Scientist: How does the starting antibody Fv sit on its target, the UPF0102 protein GGQ98_001328 from Alphaproteobacteria?

The target is: MKRQAAERHGRRAERIAALWLKLKGYRILGQRIRTPAGEIDIVARRGRLLAFVEVKARNSDLDASAALEPARLRRVTRAANLVLGRYIAGCDGARIDALVISKGRLPRHFEGVVDGDWA

The starting design is: VH: QVQLQQSGPRLVRPSQTLSLTCAISGDSVTSRYATWSWIRQSPSRGLEWLGRTFYYGSWHNDYAVSVKSRITVNPDTSRNQFTLQLNSVTPEDTALYYCARGSIGPNRPASINFEYWGQGTLVTVSS VL: QSALTQPASVSGSPGQSITISCTGTSSEFGYGNYVNWYQQHPDKAPKVLLYEVSKRPSGVSSRFSGSKSGNTASLTISGLQAEDQADYHCSSSSNDEGRVFGGGTKLTVL

Here is the predicted structure of the unmutated complex.
């Protein structure tokens, strides 16, 4: 029961995140992209910027910093590197983002959460 | 030191195909995050980016809308070079053609573009 | 016609500061698109002068600075010198058109 509820909560958060990104002018290129290094929640672009977006569902804004867990970001970074060539056509740069979905709040979009030449 | 050396004909007749080659030294045409572009310059249009090729897992191409129906940019990994082919040229295609190395940087929308340029080839399209 | 608008020419005297504008639309100057500036002396290929609006590559004098406000980017050259006489080009990405350049500005040092 708790596992099913957590999965439904996570799937709803990803739908909200995708909608939020579209409202911000992103075009969604893929969702739940599987790689040998893990799953990427959303691949999107805005203009010529490619974004690999990790979606986190939280109860409050106090959890926003936890969305930047180093181990999770390293996993998403490895996954992004494996598929970068699949999505980079027509873009001039790529970025790893976090998008936090909190109850009763607008989504919080943290751009470029992995610094430097992560690839 | 990255160097780009251009070659190709300087006179092309209308309706023919303009072909230019850019040889790369000090880097590889398959170099990670490198992009390989053609840019031309004329008094009436200024600098005009035409298109690029680059390798990441597979080959990719991007072309400017204005020439997309007529342009091909191809890599040649065995000779470490890349080429421009522009079909069905008209006198409006008369320009100084440059090849250039650009980049796609992680965590930023654009890095230093274009840091390395070929010497330029003036191509005249005339009867 | 260029996607980005620059003045055709500007002039200044040695020691003065001058500013060259580059104006586009939100398609070129919106989020995720950054302005670069190139200097081009006669019979030479362009050389990158500024990237990402205001960053200088190694070897470029601090006399060159850049800024952006809304849909206008500016290149400022302080302490104008004779060797600054050249053509100056702005460039940005465009959401649907790839990379675009301004028409260029000829700087004359009086």
């Amino acid at each position: 029961m708790k596992r099913q509820a957590a999965e439904r909560h996570g799937r709803r958060a990803e739908r909200i995140a995708a909608l939020w990104l579209k409202l911000k002018g992103y075009r969604i290129l893929g969702q739940r992209i599987r790689t040998p290094a893990g799953e990427i929640d959303i691949v999107a672009r805005r203009g010529r910027l490619l974004a690999f977006v990790e979606v986190k569902a939280r109860n409050s804004d106090l959890d926003a910093s936890a969305a930047l867990e180093p181990a999770r970001l390293r996993r998403v970074t490895r996954a992004a590197n494996l598929v970068l060539g699949r999505y980079i056509a027509g873009c001039d740069g790529a970025r790893i983002d976090a998008l936090v979905i909190s109850k009763g709040r607008l989504p919080r979009h943290f751009e470029g959460v992995v610094d430097g030449d992560w690839a | 030191q990255v160097q780009l050396q251009q070659s190709g004909p300087r006179l092309v007749r209308p309706s023919q195909t303009l072909s230019l080659t850019c040889a790369i030294s000090g880097d590889s045409v398959t170099s990670r995050y490198a992009t390989w572009s053609w840019i031309r310059q004329s008094p009436s249009r200024g600098l005009e980016w035409l298109g690029r090729t680059f390798y990441y897992g597979s080959w990719h191409n991007d072309y400017a809308v204005s020439v997309k129906s007529r342009i091909t940019v191809n890599p040649d990994t065995s000779r470490n070079q890349f080429t421009l082919q522009l079909n069905s040229v008209t006198p409006e295609d008369t320009a100084l053609y440059y090849c250039a190395r650009g980049s796609i940087g992680p965590n930023r929308p654009a890095s230093i573009n274009f840091e390395y340029w070929g010497q330029g080839t003036l191509v005249t399209v005339s009867s | 016609q260029s996607a980005l608008t620059q003045p055709a020419s500007v002039s200044g005297s040695p020691g003065q500061s001058i500013t060259i504008s580059c104006t586009g639309t939100s398609s070129e100057f919106g989020y995720g698109n950054y302005v670069n500036w190139y200097q081009q002396h006669p019979d030479k290929a362009p050389k990158v002068l500024l990237y990402e609006v205001s960053k200088r590559p190694s070897g470029v004098s601090s006399r060159f600075s850049g800024s952006k406000s809304g849909n206008t980017a500016s290149l400022t050259i302080s302490g104008l010198q004779a060797e600054d006489q050249a053509d100056y080009h702005c460039s940005s990405s465009s959401n649907d058109e790839g990379r675009v350049f301004g028409g260029g500005t000829k700087l004359t040092v009086l």

Colleague: Every structure and binding effect here comes from computation, not measurement. Numbering runs sequentially along each chain; H: and L: mark the binder's heavy and light chains, and unprefixed residues are the target's.

H:Arg52, L:Ser93 and L:Arg99 converge on Asp92, in a target loop. CDR-H2 lies against the helix residues Leu84 and Gly85 and nearby Ile88. CDR-H3 hydrogen-bonds to the strand backbone at Ala94 and reaches Trp118, while CDR-L1 rests on Arg46.

Scientist: What happens with glutamine in place of L:Gly98, a CDR-L3 residue that just grazes Arg48?

Colleague: That candidate is strongly disfavored by the calculation. No reliable binding arrangement emerges, so one can only infer that the loop needs glycine's small size or flexibility.

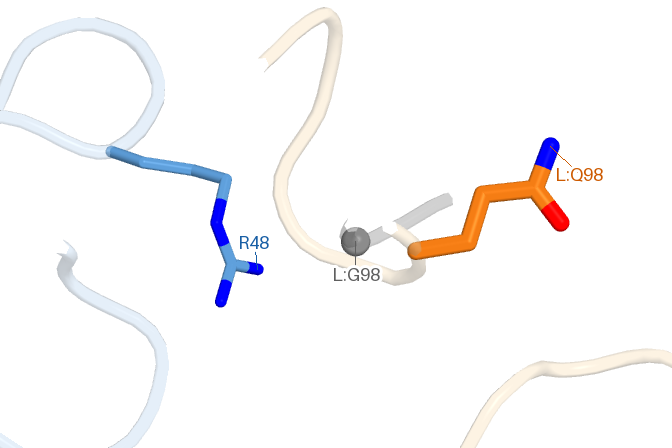
Glutamine (orange) in place of L:Gly98 (gray), laid onto the earlier pose, with target Arg48 in blue. In every panel, a dashed line is a polar contact in that particular model; only those that persist from model to model count as bonds in the text.

Scientist: In CDR-H3, H:Asn107 bonds to the backbones of Ala94 and Val114 and touches Asp115. What about tyrosine in its place?

Colleague: The swap is predicted to be harmless but no help, so the starting design remains the template, the best so far. Tyrosine only brushes Asp117, while H:Asp62 gains a salt bridge to Arg48. The asparagine's contacts seem dispensable, or are offset elsewhere.

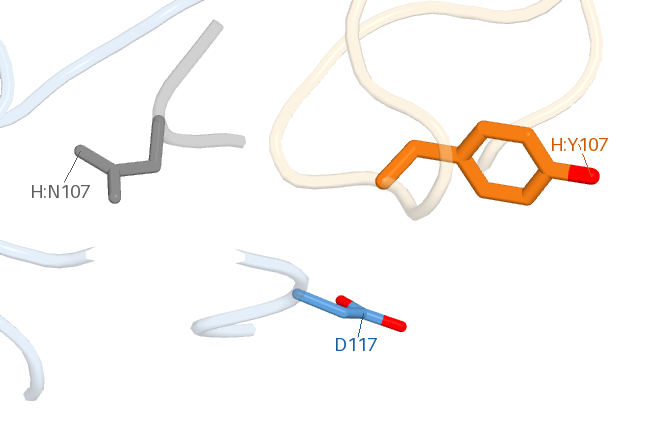
Tyrosine in place of H:Asn107 near target Asp117, with the old binder laid onto the new pose.

Scientist: And tyrosine in place of H:Arg52? This CDR-H2 arginine pairs with Asp92 and bonds to the Cys91 backbone, but sits near the like charge of Arg48.

Colleague: It is expected to reduce affinity. The binder can no longer be placed with confidence. Presumably the salt bridge is worth more than relief from the repulsion.

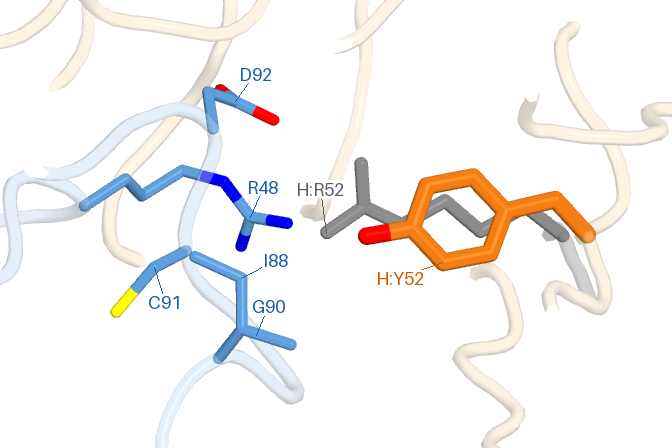
Tyrosine in place of H:Arg52, with target Arg48, Cys91 and Asp92.

Scientist: Nearby, H:Phe54 leans on Ile88. How does arginine fare in its place?

Colleague: It is predicted to be very harmful. There is no trustworthy pose to inspect, but a charged group is probably a poor partner for the hydrocarbon side chain of Ile88.

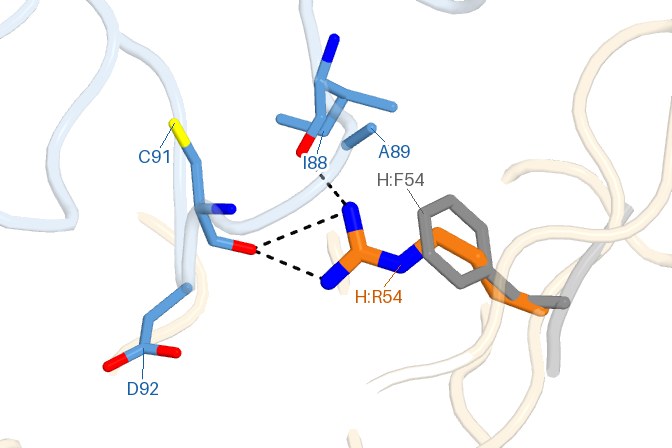
Arginine in place of H:Phe54, with target Ile88, Ala89, Cys91 and Asp92.

Scientist: What of isoleucine in place of H:Tyr56, which rests on Leu84 from the same loop?

Colleague: This candidate is favored by the calculation and becomes the template. Isoleucine touches both Leu84 and Gly85, and H:Tyr33 gains a hydrogen bond to Asn81. A compact hydrophobic side chain likely fits closer against the helix, where Gly85 leaves room.

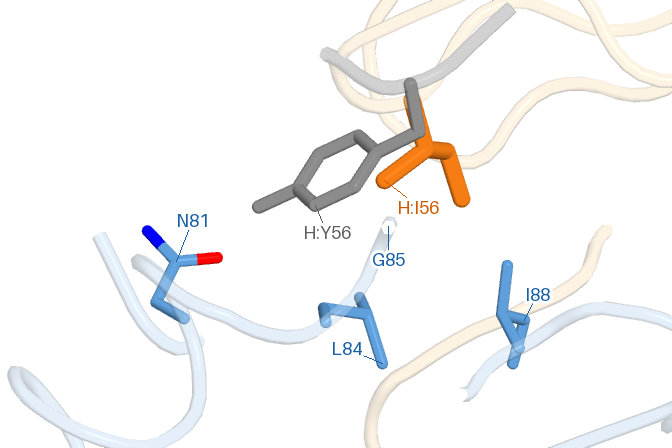
Isoleucine in place of H:Tyr56, with target Asn81, Leu84, Gly85 and Ile88.

Scientist: In CDR-L1, L:Tyr34 contacts Leu49. What does tryptophan do in its place?

Colleague: It is expected to enhance affinity, and joins H:Ile56 in the template. The larger ring spans Arg48, Leu49, Asp92 and Gly93. Elsewhere, H:Asp62 pairs with Arg48 and both L:Tyr31 and L:Asn95 reach Gly47, though H:Asn107 loses its backbone bond to Ala94. Better filling of the space between the target's loops is the likely benefit.

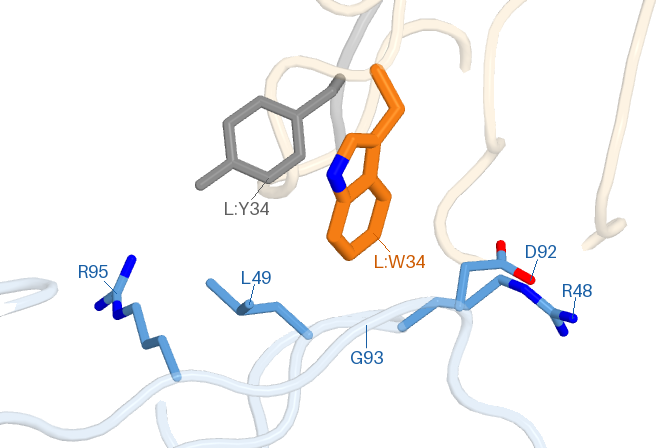
Tryptophan in place of L:Tyr34, with target Arg48, Leu49, Asp92 and Gly93.

Scientist: How about valine in place of H:Pro106, which now lies against Ala94 and Trp118?

Colleague: The swap is predicted to be helpful and is carried into the template. Valine keeps the Trp118 contact, while H:Asn107 bonds to the Val114 backbone and H:Arg108 meets Gly116. Removing proline's constraint may let CDR-H3 settle better while remaining hydrophobic here.

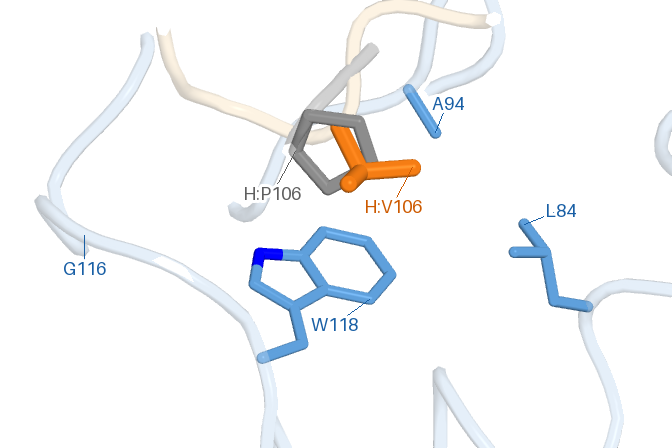
Valine in place of H:Pro106, with target Ala94, Gly116 and Trp118.

Scientist: L:Asn95 in CDR-L3 sits against Gly47. What if serine takes its place?

Colleague: That is disfavored by the calculation, so asparagine stays. Serine only skims Gly47 and Arg48, L:Tyr31 loses Gly47 too, and the CDR-H3 contacts shuffle. The shorter side chain probably gives this target loop less support.

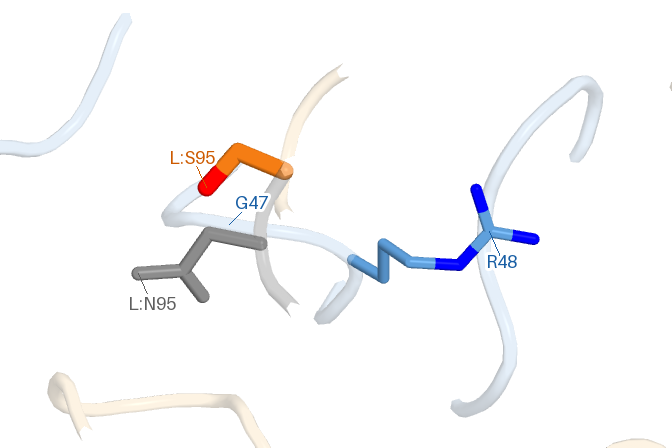
Serine in place of L:Asn95, with target Gly47 and Arg48.

Scientist: And arginine in place of L:Tyr31, the CDR-L1 residue covering Arg46 and Gly47?

Colleague: It is expected to reduce affinity sharply. The new arginine puts its positive charge close to Arg46, and across the interface H:Tyr33 loses Asn81 and Leu84. Trading ring packing for repulsion plausibly unsettles the whole fit.

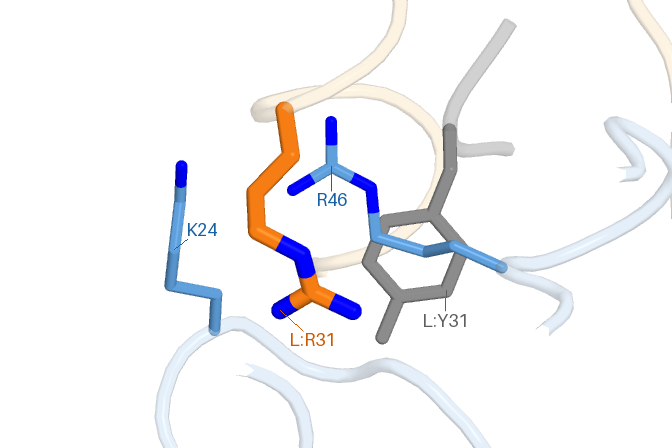
Arginine in place of L:Tyr31 near target Lys24 and Arg46, with the old binder laid onto the new pose.

Scientist: Returning to the Ile88 contact, what about leucine in place of H:Phe54?

Colleague: Leucine is predicted to be harmful. It makes no lasting contact with the target, and CDR-H3 loses hydrogen bonds to Ala94 and Val114. Taken with the arginine result, this suggests that hydrophobicity is not enough, and that the ring's reach or flat shape matters.

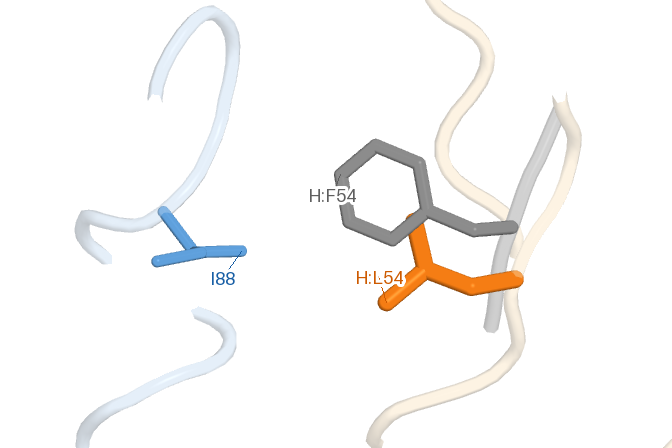
Leucine in place of H:Phe54, with target Ile88.

Scientist: In the current template, H:Asn107 bonds to Ala94 and Val114 and touches Arg95. What does glycine do in its place?

Colleague: Affinity is expected to stay about the same, and the template is unchanged. Glycine keeps the Ala94 bond, which needs only backbone atoms, and gives up the rest. Since tyrosine is tolerated too, this side chain apparently contributes little.

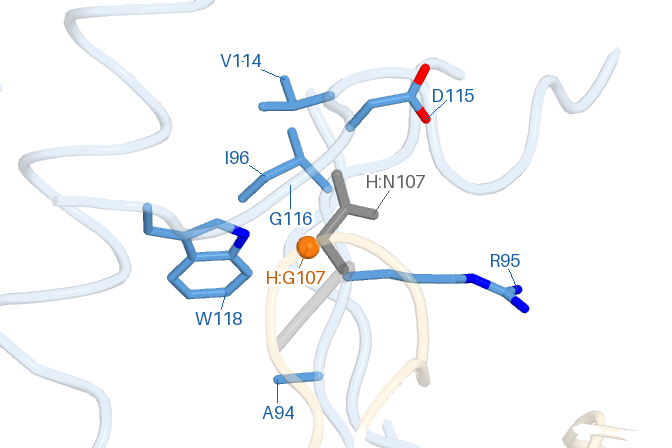
Glycine in place of H:Asn107, with target Ala94, Arg95 and Val114.

Scientist: What about tryptophan in place of L:Ser93, which nestles against Asp92 from CDR-L3 and hydrogen-bonds to it?

Colleague: The calculation heavily disfavors this candidate. Tryptophan touches Arg48 and Asp92, but the hydrogen bond goes, and L:Trp34 loses Arg48 and Leu49. The two bulky rings probably compete for space.

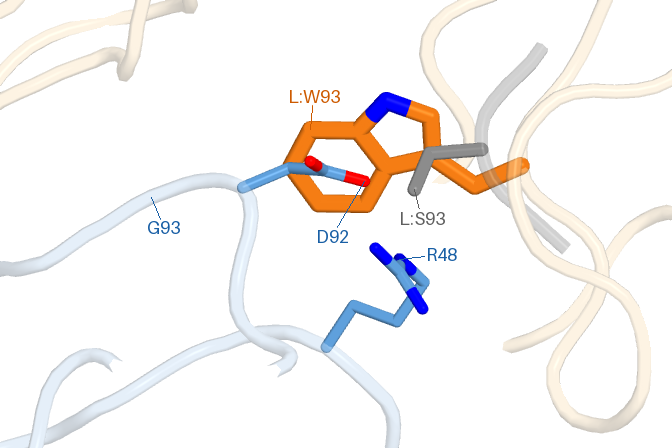
Tryptophan in place of L:Ser93, with target Arg48, Asp92 and Gly93.

Scientist: H:Ser58 in CDR-H2 has no consistent contact with the target. How does aspartate do in its place?

Colleague: It is predicted to be harmless, with no gain to carry forward. Aspartate finds no partner either, so the position likely lies outside the working interface.

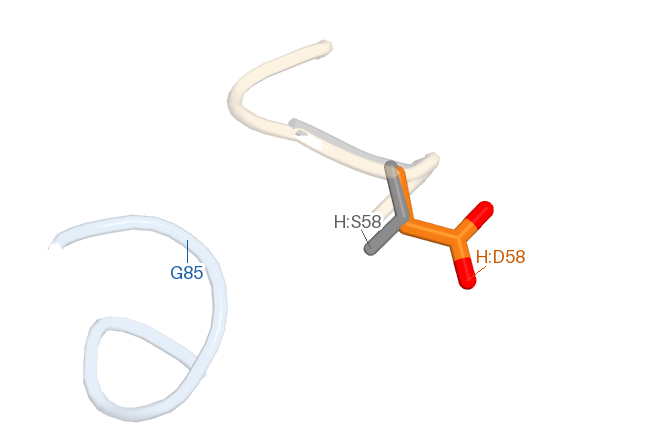
Aspartate in place of H:Ser58, with target Gly85.

Scientist: And threonine in place of H:Ile56, which now covers Leu84, Gly85 and Ile88?

Colleague: That swap is expected to reduce affinity. Threonine merely grazes Gly85 and Ile88, and H:Arg32 and H:Tyr33 lose their hydrogen bonds to Asn81. The patch seems to suit a medium-sized nonpolar group, with threonine too small and polar and tyrosine too bulky.

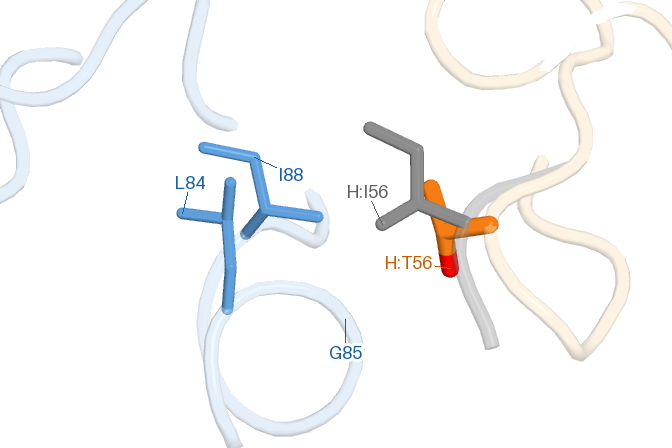
Threonine in place of H:Ile56, with target Leu84, Gly85 and Ile88.

Scientist: What follows from arginine in place of H:Ser103, a CDR-H3 residue in faint contact with Asp92?

Colleague: It is neither favored nor disfavored by the calculation, so serine stays. Arginine does form a salt bridge with Asp117, while H:Arg108 loses Gly116. The cost of ordering a long side chain and stripping away its water may cancel the attraction.

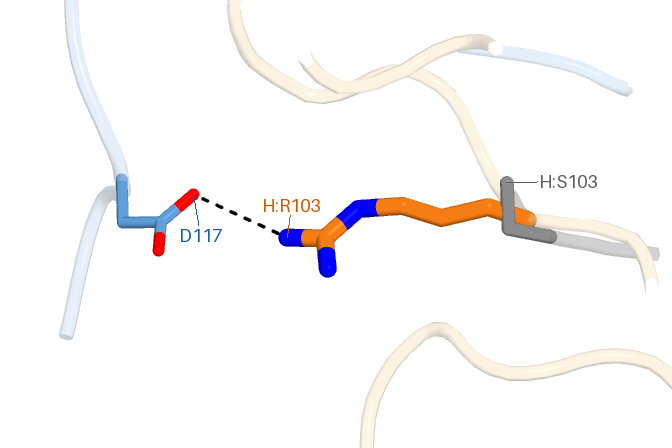
Arginine in place of H:Ser103, with target Asp117.

Scientist: Which candidate ranks best overall?

Colleague: The one combining isoleucine in place of H:Tyr56, tryptophan in place of L:Tyr34 and valine in place of H:Pro106. It is strongly favored over the start, and its interface is predicted with confidence.

Its sequence is: VH: QVQLQQSGPRLVRPSQTLSLTCAISGDSVTSRYATWSWIRQSPSRGLEWLGRTFYIGSWHNDYAVSVKSRITVNPDTSRNQFTLQLNSVTPEDTALYYCARGSIGVNRPASINFEYWGQGTLVTVSS VL: QSALTQPASVSGSPGQSITISCTGTSSEFGYGNWVNWYQQHPDKAPKVLLYEVSKRPSGVSSRFSGSKSGNTASLTISGLQAEDQADYHCSSSSNDEGRVFGGGTKLTVL

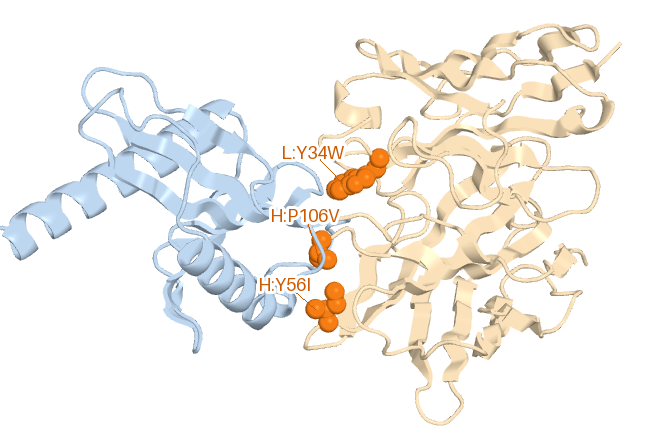
The whole final complex, with the target pale blue, the binder pale orange and the side chains that differ from the start as orange spheres.

Scientist: So what does this target want from a binder?

Colleague: The predictions favor a polar anchor surrounded by well-fitted packing. Asp92 is best met by positive H:Arg52 and small, hydrogen-bonding L:Ser93, with the broad ring of L:Trp34 alongside. The Leu84, Gly85 and Ile88 patch suits aromatic H:Phe54 and aliphatic H:Ile56. The Arg46 and Gly47 loop suits L:Tyr31 and L:Asn95. CDR-H3 pairs with the Ala94 backbone and does better with valine than proline against Trp118.

They disfavor positive charge facing Arg46 or Ile88, added bulk at L:Ser93 or L:Gly98, and smaller side chains at H:Phe54, H:Ile56 or L:Asn95. H:Ser58, H:Ser103 and H:Asn107 tolerate the swaps tried, but even an added salt bridge to Asp117 brings no predicted gain in affinity.